Biochemist: Which surface of the target does this binder cover? The target is a winged helix-turn-helix domain-containing protein from Prevotellaceae, and the binder is an 89-residue minibinder.

Target sequence: MTEKRTKATTTTARKAAPRKTAAKKAVKAVELTWANAGSKAGDVYQALAAAQGPLTVAEIAKNENISEDEVLVGIGWLFKEGKIKDEDGKVTLA

Starting binder: SEEEIEELKEKFDIILEMFKEALQKAPPEKAVKILAFFKKKLKEVYKKKMKENADDEELKKEIEKIYGMFMTKAIDVVDEVMEEKKAAQ

Co-folded model of the target and the binder:
Amino acid sequence: MTEKRTKATTTTARKAAPRKTAAKKAVKAVELTWANAGSKAGDVYQALAAAQGPLTVAEIAKNENISEDEVLVGIGWLFKEGKIKDEDGKVTLA
Amino acid sequence: SEEEIEELKEKFDIILEMFKEALQKAPPEKAVKILAFFKKKLKEVYKKKMKENADDEELKKEIEKIYGMFMTKAIDVVDEVMEEKKAAQ
């Protein structure tokens, strides 16, 4: 008497999803120089001017192809200069 | 040397004047492209000066500071010109 109903689902996915262990974007330390800080402020300003609206740190990083840590450096500079304002966890031109 | 620094500041000042003039003449929707172009020009001059002085660590630090300062000036120019255009509406 076979009372054990096997809920056999047709699964053809016997291979594990490919794993990209070679994530090429190694996190690098932010260069702490006047030149880099000013450069990243310019990059953040440019992204916000292009968007014409608020962006998150991640969106700015993607748009400018820089790290989130670099975006934060630029944001700090721009806040001090009065060029941006916060908006619900995002930033936009003041 | 002081002469190298003054020459660099003069080059950057010329670039900024051209940048301001371009922003003033262009329609507002071109401002982002104009900014991107002039950021690239500032960076090209900066990189060349850093290469030319690769063995002078004190001068390199001054060049880095001047480049960062001029990026702030470029941002101020955008802000100033856009305010002028707004006031002319």

Structural biologist: A mostly helical face, including the target's Trp34, Ala35, Gly42, Tyr45 and Trp77, with Asp43 and Lys83 supplying charges. The binder meets it with helices 2 and 3. Every structure and every gain, loss or tie here is computed, not measured.

Biochemist: Taking each trial against the working design, the best so far, what's the predicted outcome of the binder mutations p.Tyr67Lys + p.Gly68Lys + p.Ile75Val?

Structural biologist: A large reduction, with no reliable pose. Tyr67 originally touches the target's Ala35, Gly68 grazes its Trp34 and Trp77, and Ile75 lies against its Tyr45 and Lys83. Three simultaneous mutations leave the cause open.

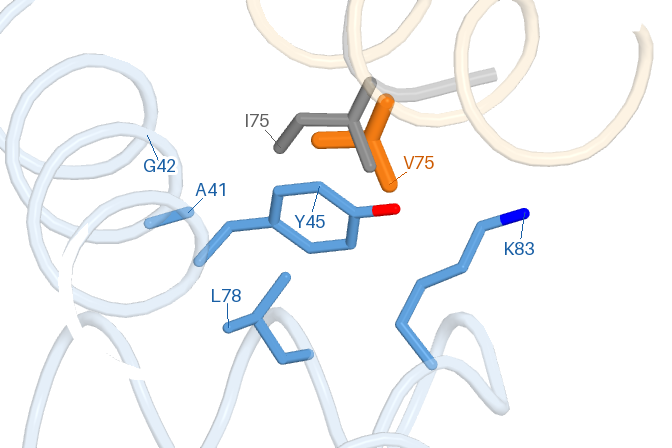
The p.Ile75Val site, overlaid on the earlier pose near target Tyr45 and Lys83, with the old side chain gray, the new orange and target residues blue. Throughout, dashed lines are the polar contacts of just the one model drawn; some don't hold up in repeat predictions, and the text doesn't count them.

Biochemist: Does p.Val32Thr + p.Lys39Tyr + p.Glu64Val help or hurt?

Structural biologist: It hurts badly in the prediction, and no placement is dependable. Val32 normally covers the target's Ala49 and Ala50, and Glu64 its Thr33 and Ala35. Lys39 salt-bridges to target Asp43, which tyrosine cannot do, though that loss isn't isolated.

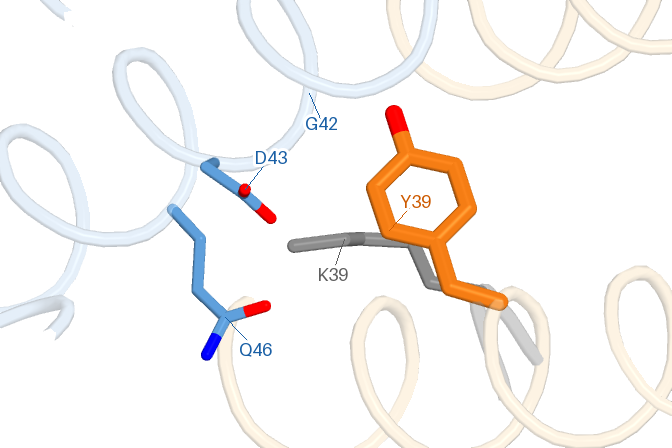
The p.Lys39Tyr site, overlaid on the earlier pose near target Gly42, Asp43 and Gln46.

Biochemist: Is p.Glu64Gln predicted to bind more strongly?

Structural biologist: No, it appears comparable. Glutamine removes a negative charge near the target's Glu31, keeping the packing on Thr33 and Ala35 and the backbone hydrogen bond to Ala35. That repulsion seems to cost little.

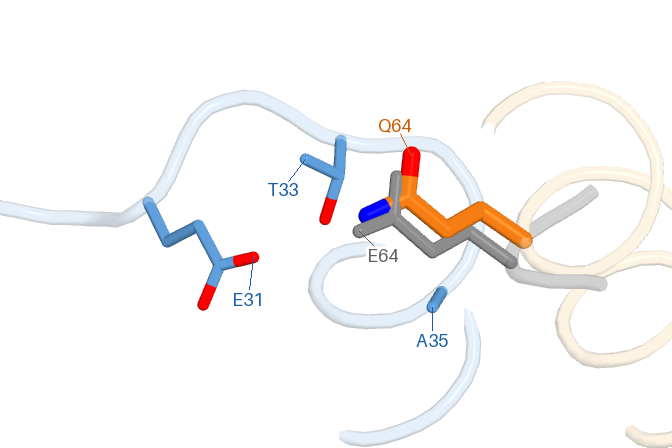
The p.Glu64Gln site with target Glu31, Thr33 and Ala35.

Biochemist: I'm deciding whether to order p.Leu35Phe. Better or worse?

Structural biologist: Far better; predicted binding improves. Leucine in helix 2 touches the target's Tyr45 and Gln46, and phenylalanine also reaches Gly42. Glycine leaves an open patch on the target helix, which the broad ring plausibly fills. Phe35 joins the working design.

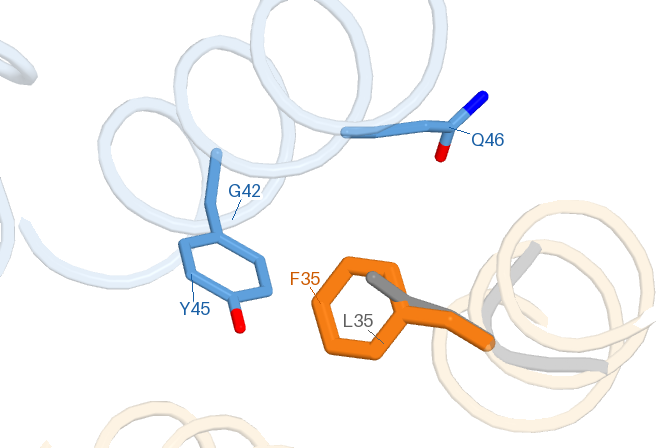
The p.Leu35Phe site with target Gly42, Tyr45 and Gln46.

Biochemist: What's the computed outcome of p.Lys61Glu?

Structural biologist: No meaningful shift. Neither side chain at this helix 3 position holds a lasting target contact. The binder's Glu64 loses its backbone hydrogen bond to target Ala35, with little apparent cost. Lys61 stays.

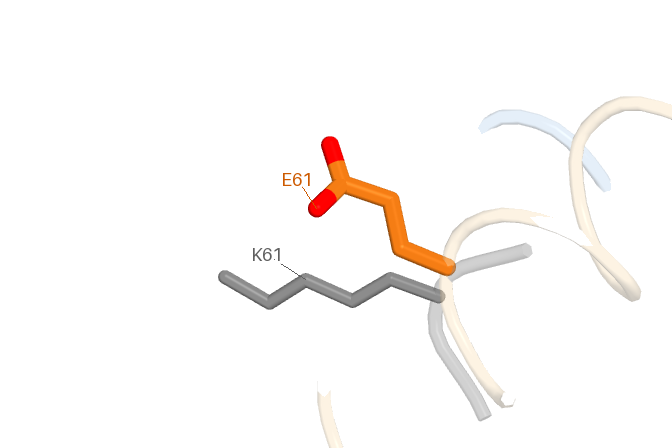
The p.Lys61Glu site, with no target residue close enough to draw.

Biochemist: Does p.Ile75Val alone help or hurt?

Structural biologist: It hurts severely, leaving no trustworthy modelled pose. Valine is just one carbon smaller, so isoleucine's reach toward the target's Tyr45 and Lys83 probably matters. This mutation might suffice to explain the first trial.

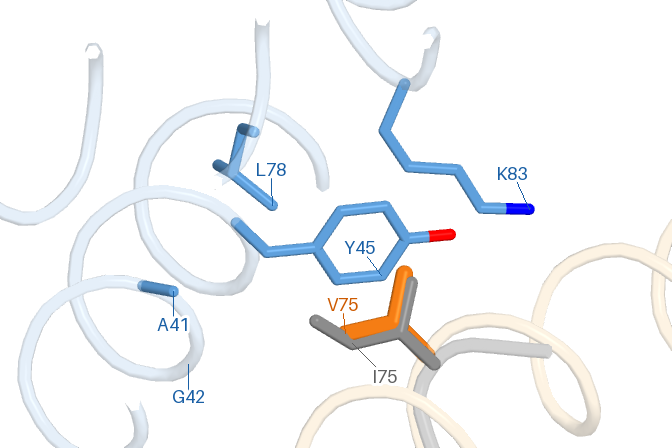
The p.Ile75Val site with target Tyr45, Leu78 and Lys83.

Biochemist: Is p.Ala36Val + p.Lys39Ile + p.Tyr67Arg predicted to bind more strongly?

Structural biologist: No, it appears much weaker, and its position is uncertain. Ala36 only brushes the target's Gln46, while Tyr67 rests on its Ala35 and Ser39. Replacing Lys39 forfeits the Asp43 salt bridge and a hydrogen bond to Gln46, making it a suspect again.

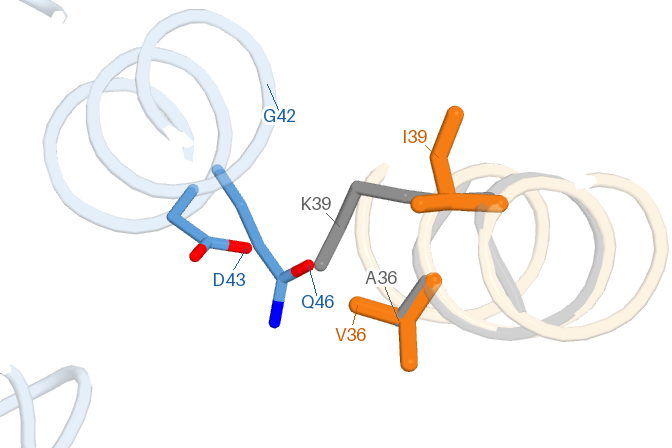
The p.Lys39Ile and p.Ala36Val sites, overlaid on the earlier pose near target Asp43 and Gln46.

Biochemist: Suppose I order p.Asp79Trp. Is it better or worse?

Structural biologist: Far worse; predicted binding drops and no convincing pose emerges. Asp79 in helix 3 hydrogen-bonds to the target's Tyr45 and salt-bridges to its Lys83. Tryptophan removes the charge and adds bulk, and either could be responsible.

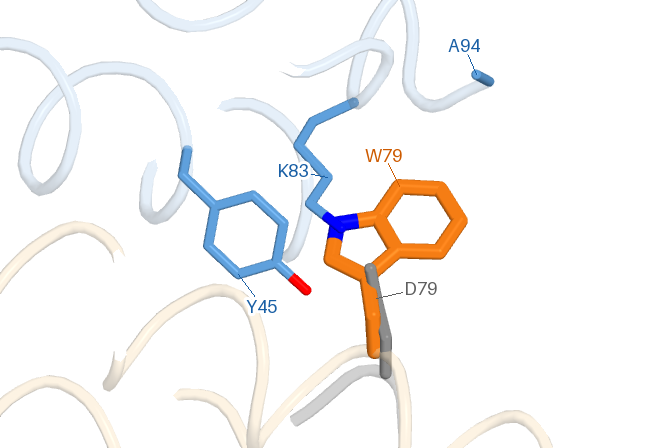
The p.Asp79Trp site with target Tyr45, Lys83 and Ala94.

Biochemist: What's the predicted outcome of p.Glu64Met + p.Gly68Asp + p.Asp76Val?

Structural biologist: A steep reduction, without a settled pose. Valine cannot keep Asp76's salt bridge to target Lys83, and aspartate at 68 would put a charge beside the target's two tryptophans. Methionine also alters the residue facing Thr33 and Ala35, so blame can't be assigned.

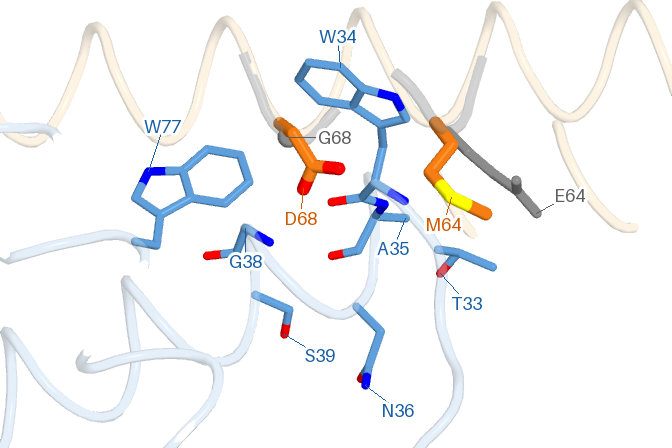
The p.Glu64Met and p.Gly68Asp sites, overlaid on the earlier pose near target Thr33, Trp34, Ala35 and Trp77.

Biochemist: Does p.Val32Met help or hurt?

Structural biologist: It hurts predicted binding. Methionine keeps valine's contacts with the target's Ala49 and Ala50 and adds Gln46, so the contacts don't explain the drop. Perhaps a long, flexible chain suits those small alanines less well.

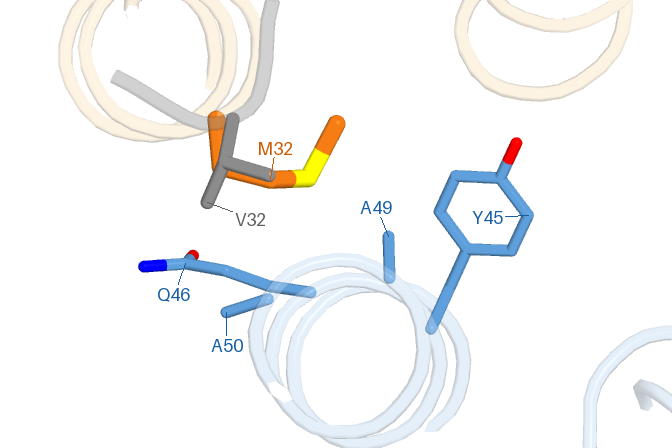
The p.Val32Met site with target Gln46, Ala49 and Ala50.

Biochemist: Is p.Gly68Ala predicted to bind more strongly?

Structural biologist: Yes, it appears stronger. Glycine hardly reaches the target, whereas alanine's methyl nestles against its Trp34 and Trp77. It probably fills a small gap and may steady helix 3, since alanine favors helices. Although binder Glu64 loses its backbone hydrogen bond, Ala68 enters the working design.

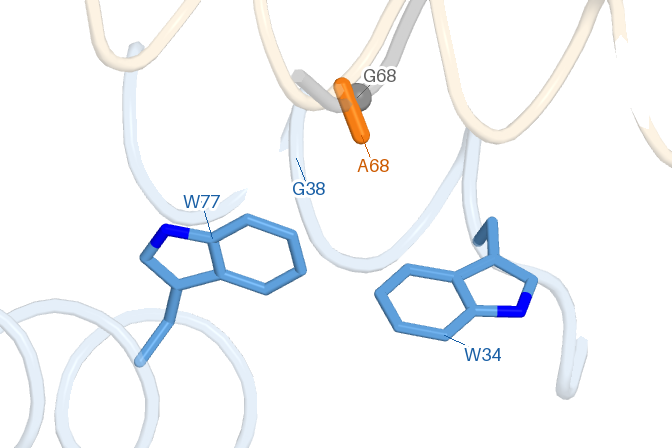
The p.Gly68Ala site with target Trp34, Gly38 and Trp77.

Biochemist: If I order p.Ile75Glu, should I expect better or worse binding?

Structural biologist: Much worse; predicted binding drops, with no credible placement. Glutamate might in principle pair with the target's Lys83, but this position seems to need isoleucine's nonpolar surface against that residue and Tyr45.

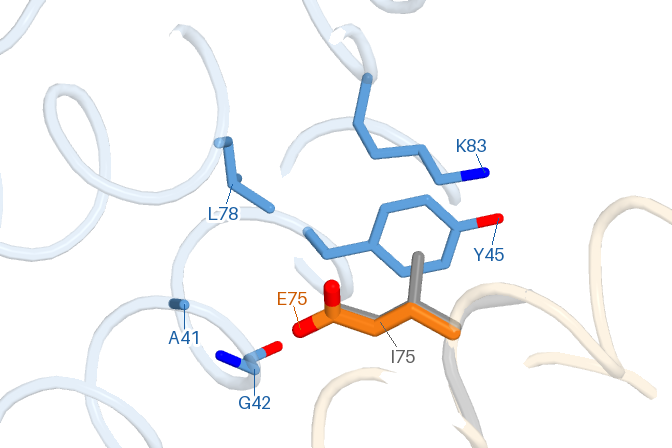
The p.Ile75Glu site, overlaid on the earlier pose near target Tyr45, Leu78 and Lys83.

Biochemist: What's the modelled outcome of p.Ala36His + p.Ile75Pro + p.Asp79Glu?

Structural biologist: A large reduction, and the pose is unresolved. Proline sacrifices Ile75's packing and could distort helix 3. But histidine also adds bulk near the target's Gln46, and glutamate lengthens the acid serving its Tyr45 and Lys83, so their effects are inseparable.

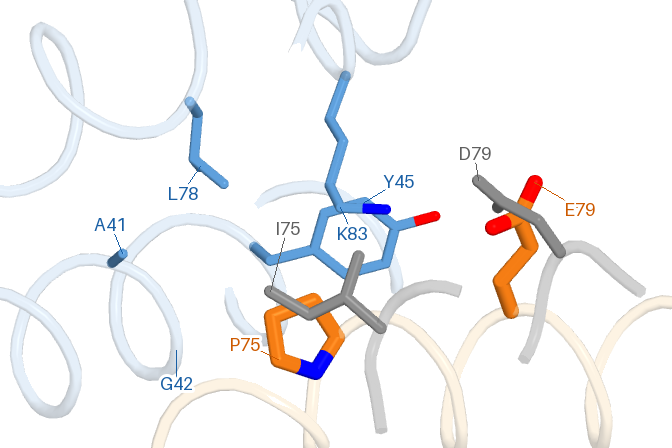
The p.Ile75Pro and p.Asp79Glu sites with target Tyr45, Leu78 and Lys83.

Biochemist: Does p.Lys65Met help or hurt?

Structural biologist: Neither, by the prediction. Both side chains lean on the target's Trp34, suggesting that lysine contributes through its hydrocarbon stretch more than its charge.

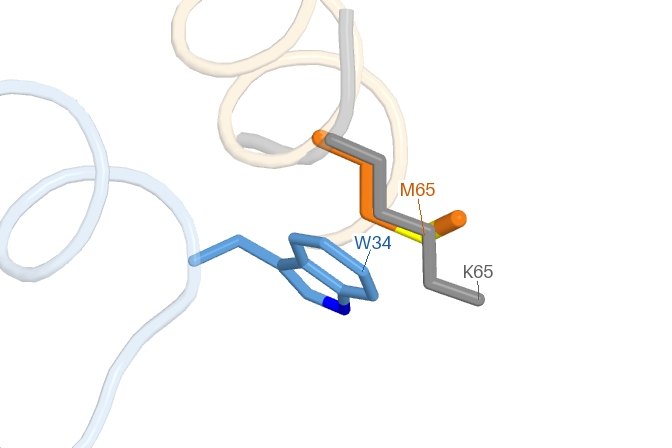
The p.Lys65Met site with target Trp34.

Biochemist: Is p.Lys65Ile predicted to bind more strongly?

Structural biologist: No, it appears comparable. The branched chain also touches target Trp34, and binder Tyr67 gains a hydrogen bond to target Ser39 without evident benefit. The working design keeps Lys65.

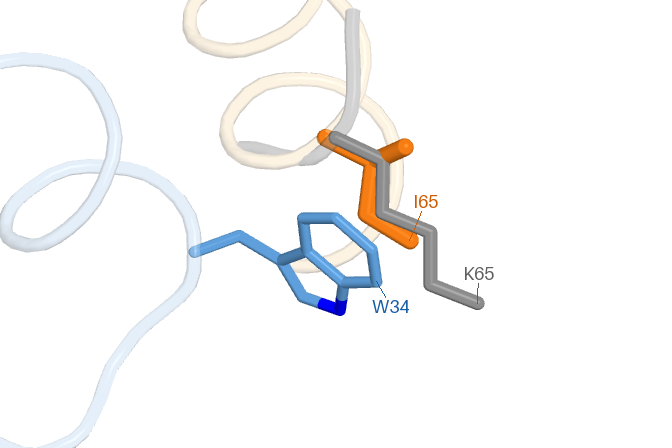
The p.Lys65Ile site with target Trp34.

Biochemist: What about ordering p.Ile75Val now that Ala68 is present? Better or worse?

Structural biologist: Worse; predicted binding drops, though less drastically than before. This time a pose holds, with valine still touching the target's Tyr45 and Lys83, presumably less snugly. Ala68 may cushion the loss, but Ile75 stays.

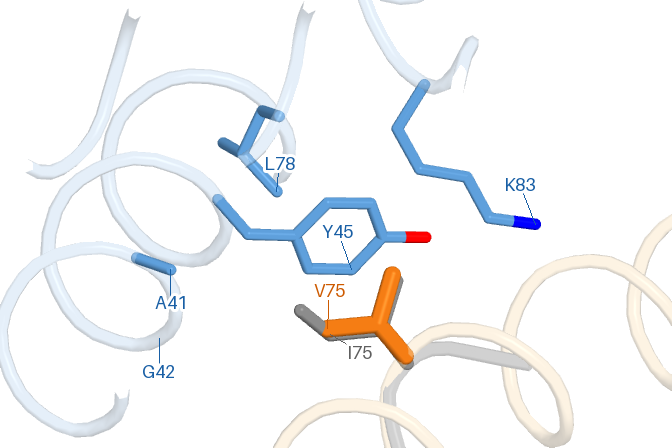
The p.Ile75Val site with target Gly42, Tyr45 and Lys83.

Biochemist: What's the predicted outcome of p.Glu2Met + p.Phe12Leu + p.Glu64Gln?

Structural biologist: An improvement, and all three enter the working design. Positions 2 and 12, in helix 1, have no persistent target contact before or after. Gln64 touches the target's Thr33 and Ala35 as glutamate does, and was neutral alone in the starting binder. The contacts don't account for the gain.

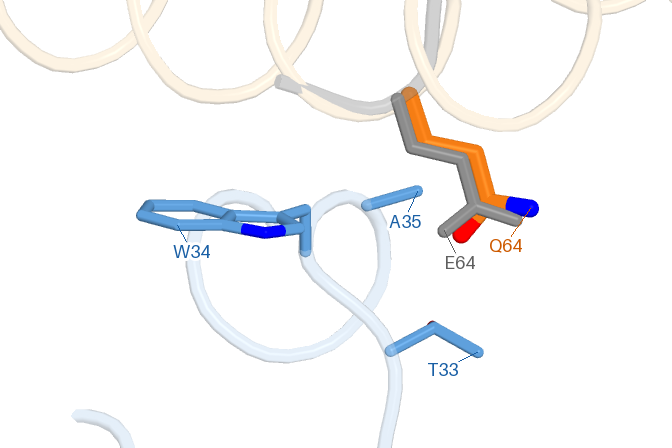
The p.Glu64Gln site with target Thr33, Trp34 and Ala35.

Biochemist: Does p.Met18Glu + p.Lys30Asp + p.Val45Thr help or hurt?

Structural biologist: Neither, as modelled. These binder positions in helices 1 and 2 make no sustained target contact with old or new side chains, which fits the tie. None is kept.

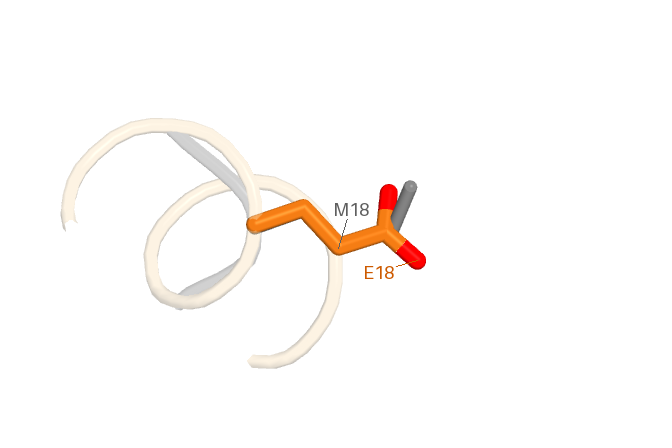
The p.Met18Glu site, with no target residue close enough to draw.

Biochemist: Which design is best overall?

Structural biologist: The one carrying p.Glu2Met + p.Phe12Leu + p.Leu35Phe + p.Glu64Gln + p.Gly68Ala. It is predicted to bind far better than the start, with a well-defined interface.

Final binder: SMEEIEELKEKLDIILEMFKEALQKAPPEKAVKIFAFFKKKLKEVYKKKMKENADDEELKKEIQKIYAMFMTKAIDVVDEVMEEKKAAQ

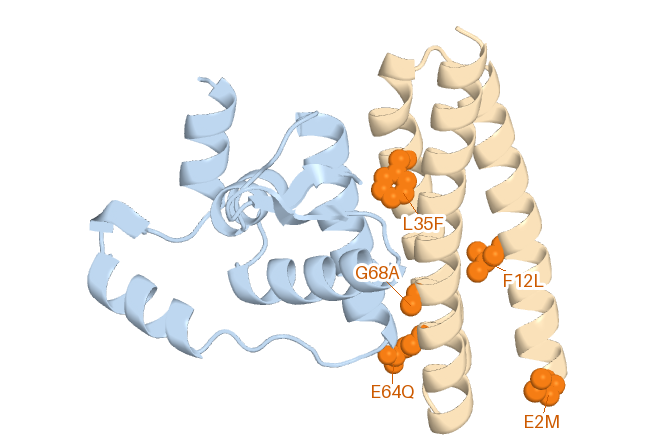
The whole final complex, with the target pale blue, the binder pale orange and side chains that differ from the start as orange spheres.

Biochemist: So what does this target want from a binder?

Structural biologist: The predictions favor nonpolar side chains of closely matched size: phenylalanine at binder position 35 over the target's Gly42, Tyr45 and Gln46; alanine at 68 against Trp34 and Trp77; isoleucine at 75 against Tyr45 and Lys83; and valine at 32 beside Ala49 and Ala50.

They also favor keeping complementary charges, with binder Asp79 and Asp76 facing target Lys83, and binder Lys39 facing target Asp43, though only Asp79 is tested alone. Binder Met71 and Thr72 make contacts but remain untested, while 65 tolerates lysine, methionine or isoleucine.

They argue against shortening or charging position 75, methionine at 32 and tryptophan at 79. Charges at 68 and proline at 75 also look risky, although they appear only alongside other mutations.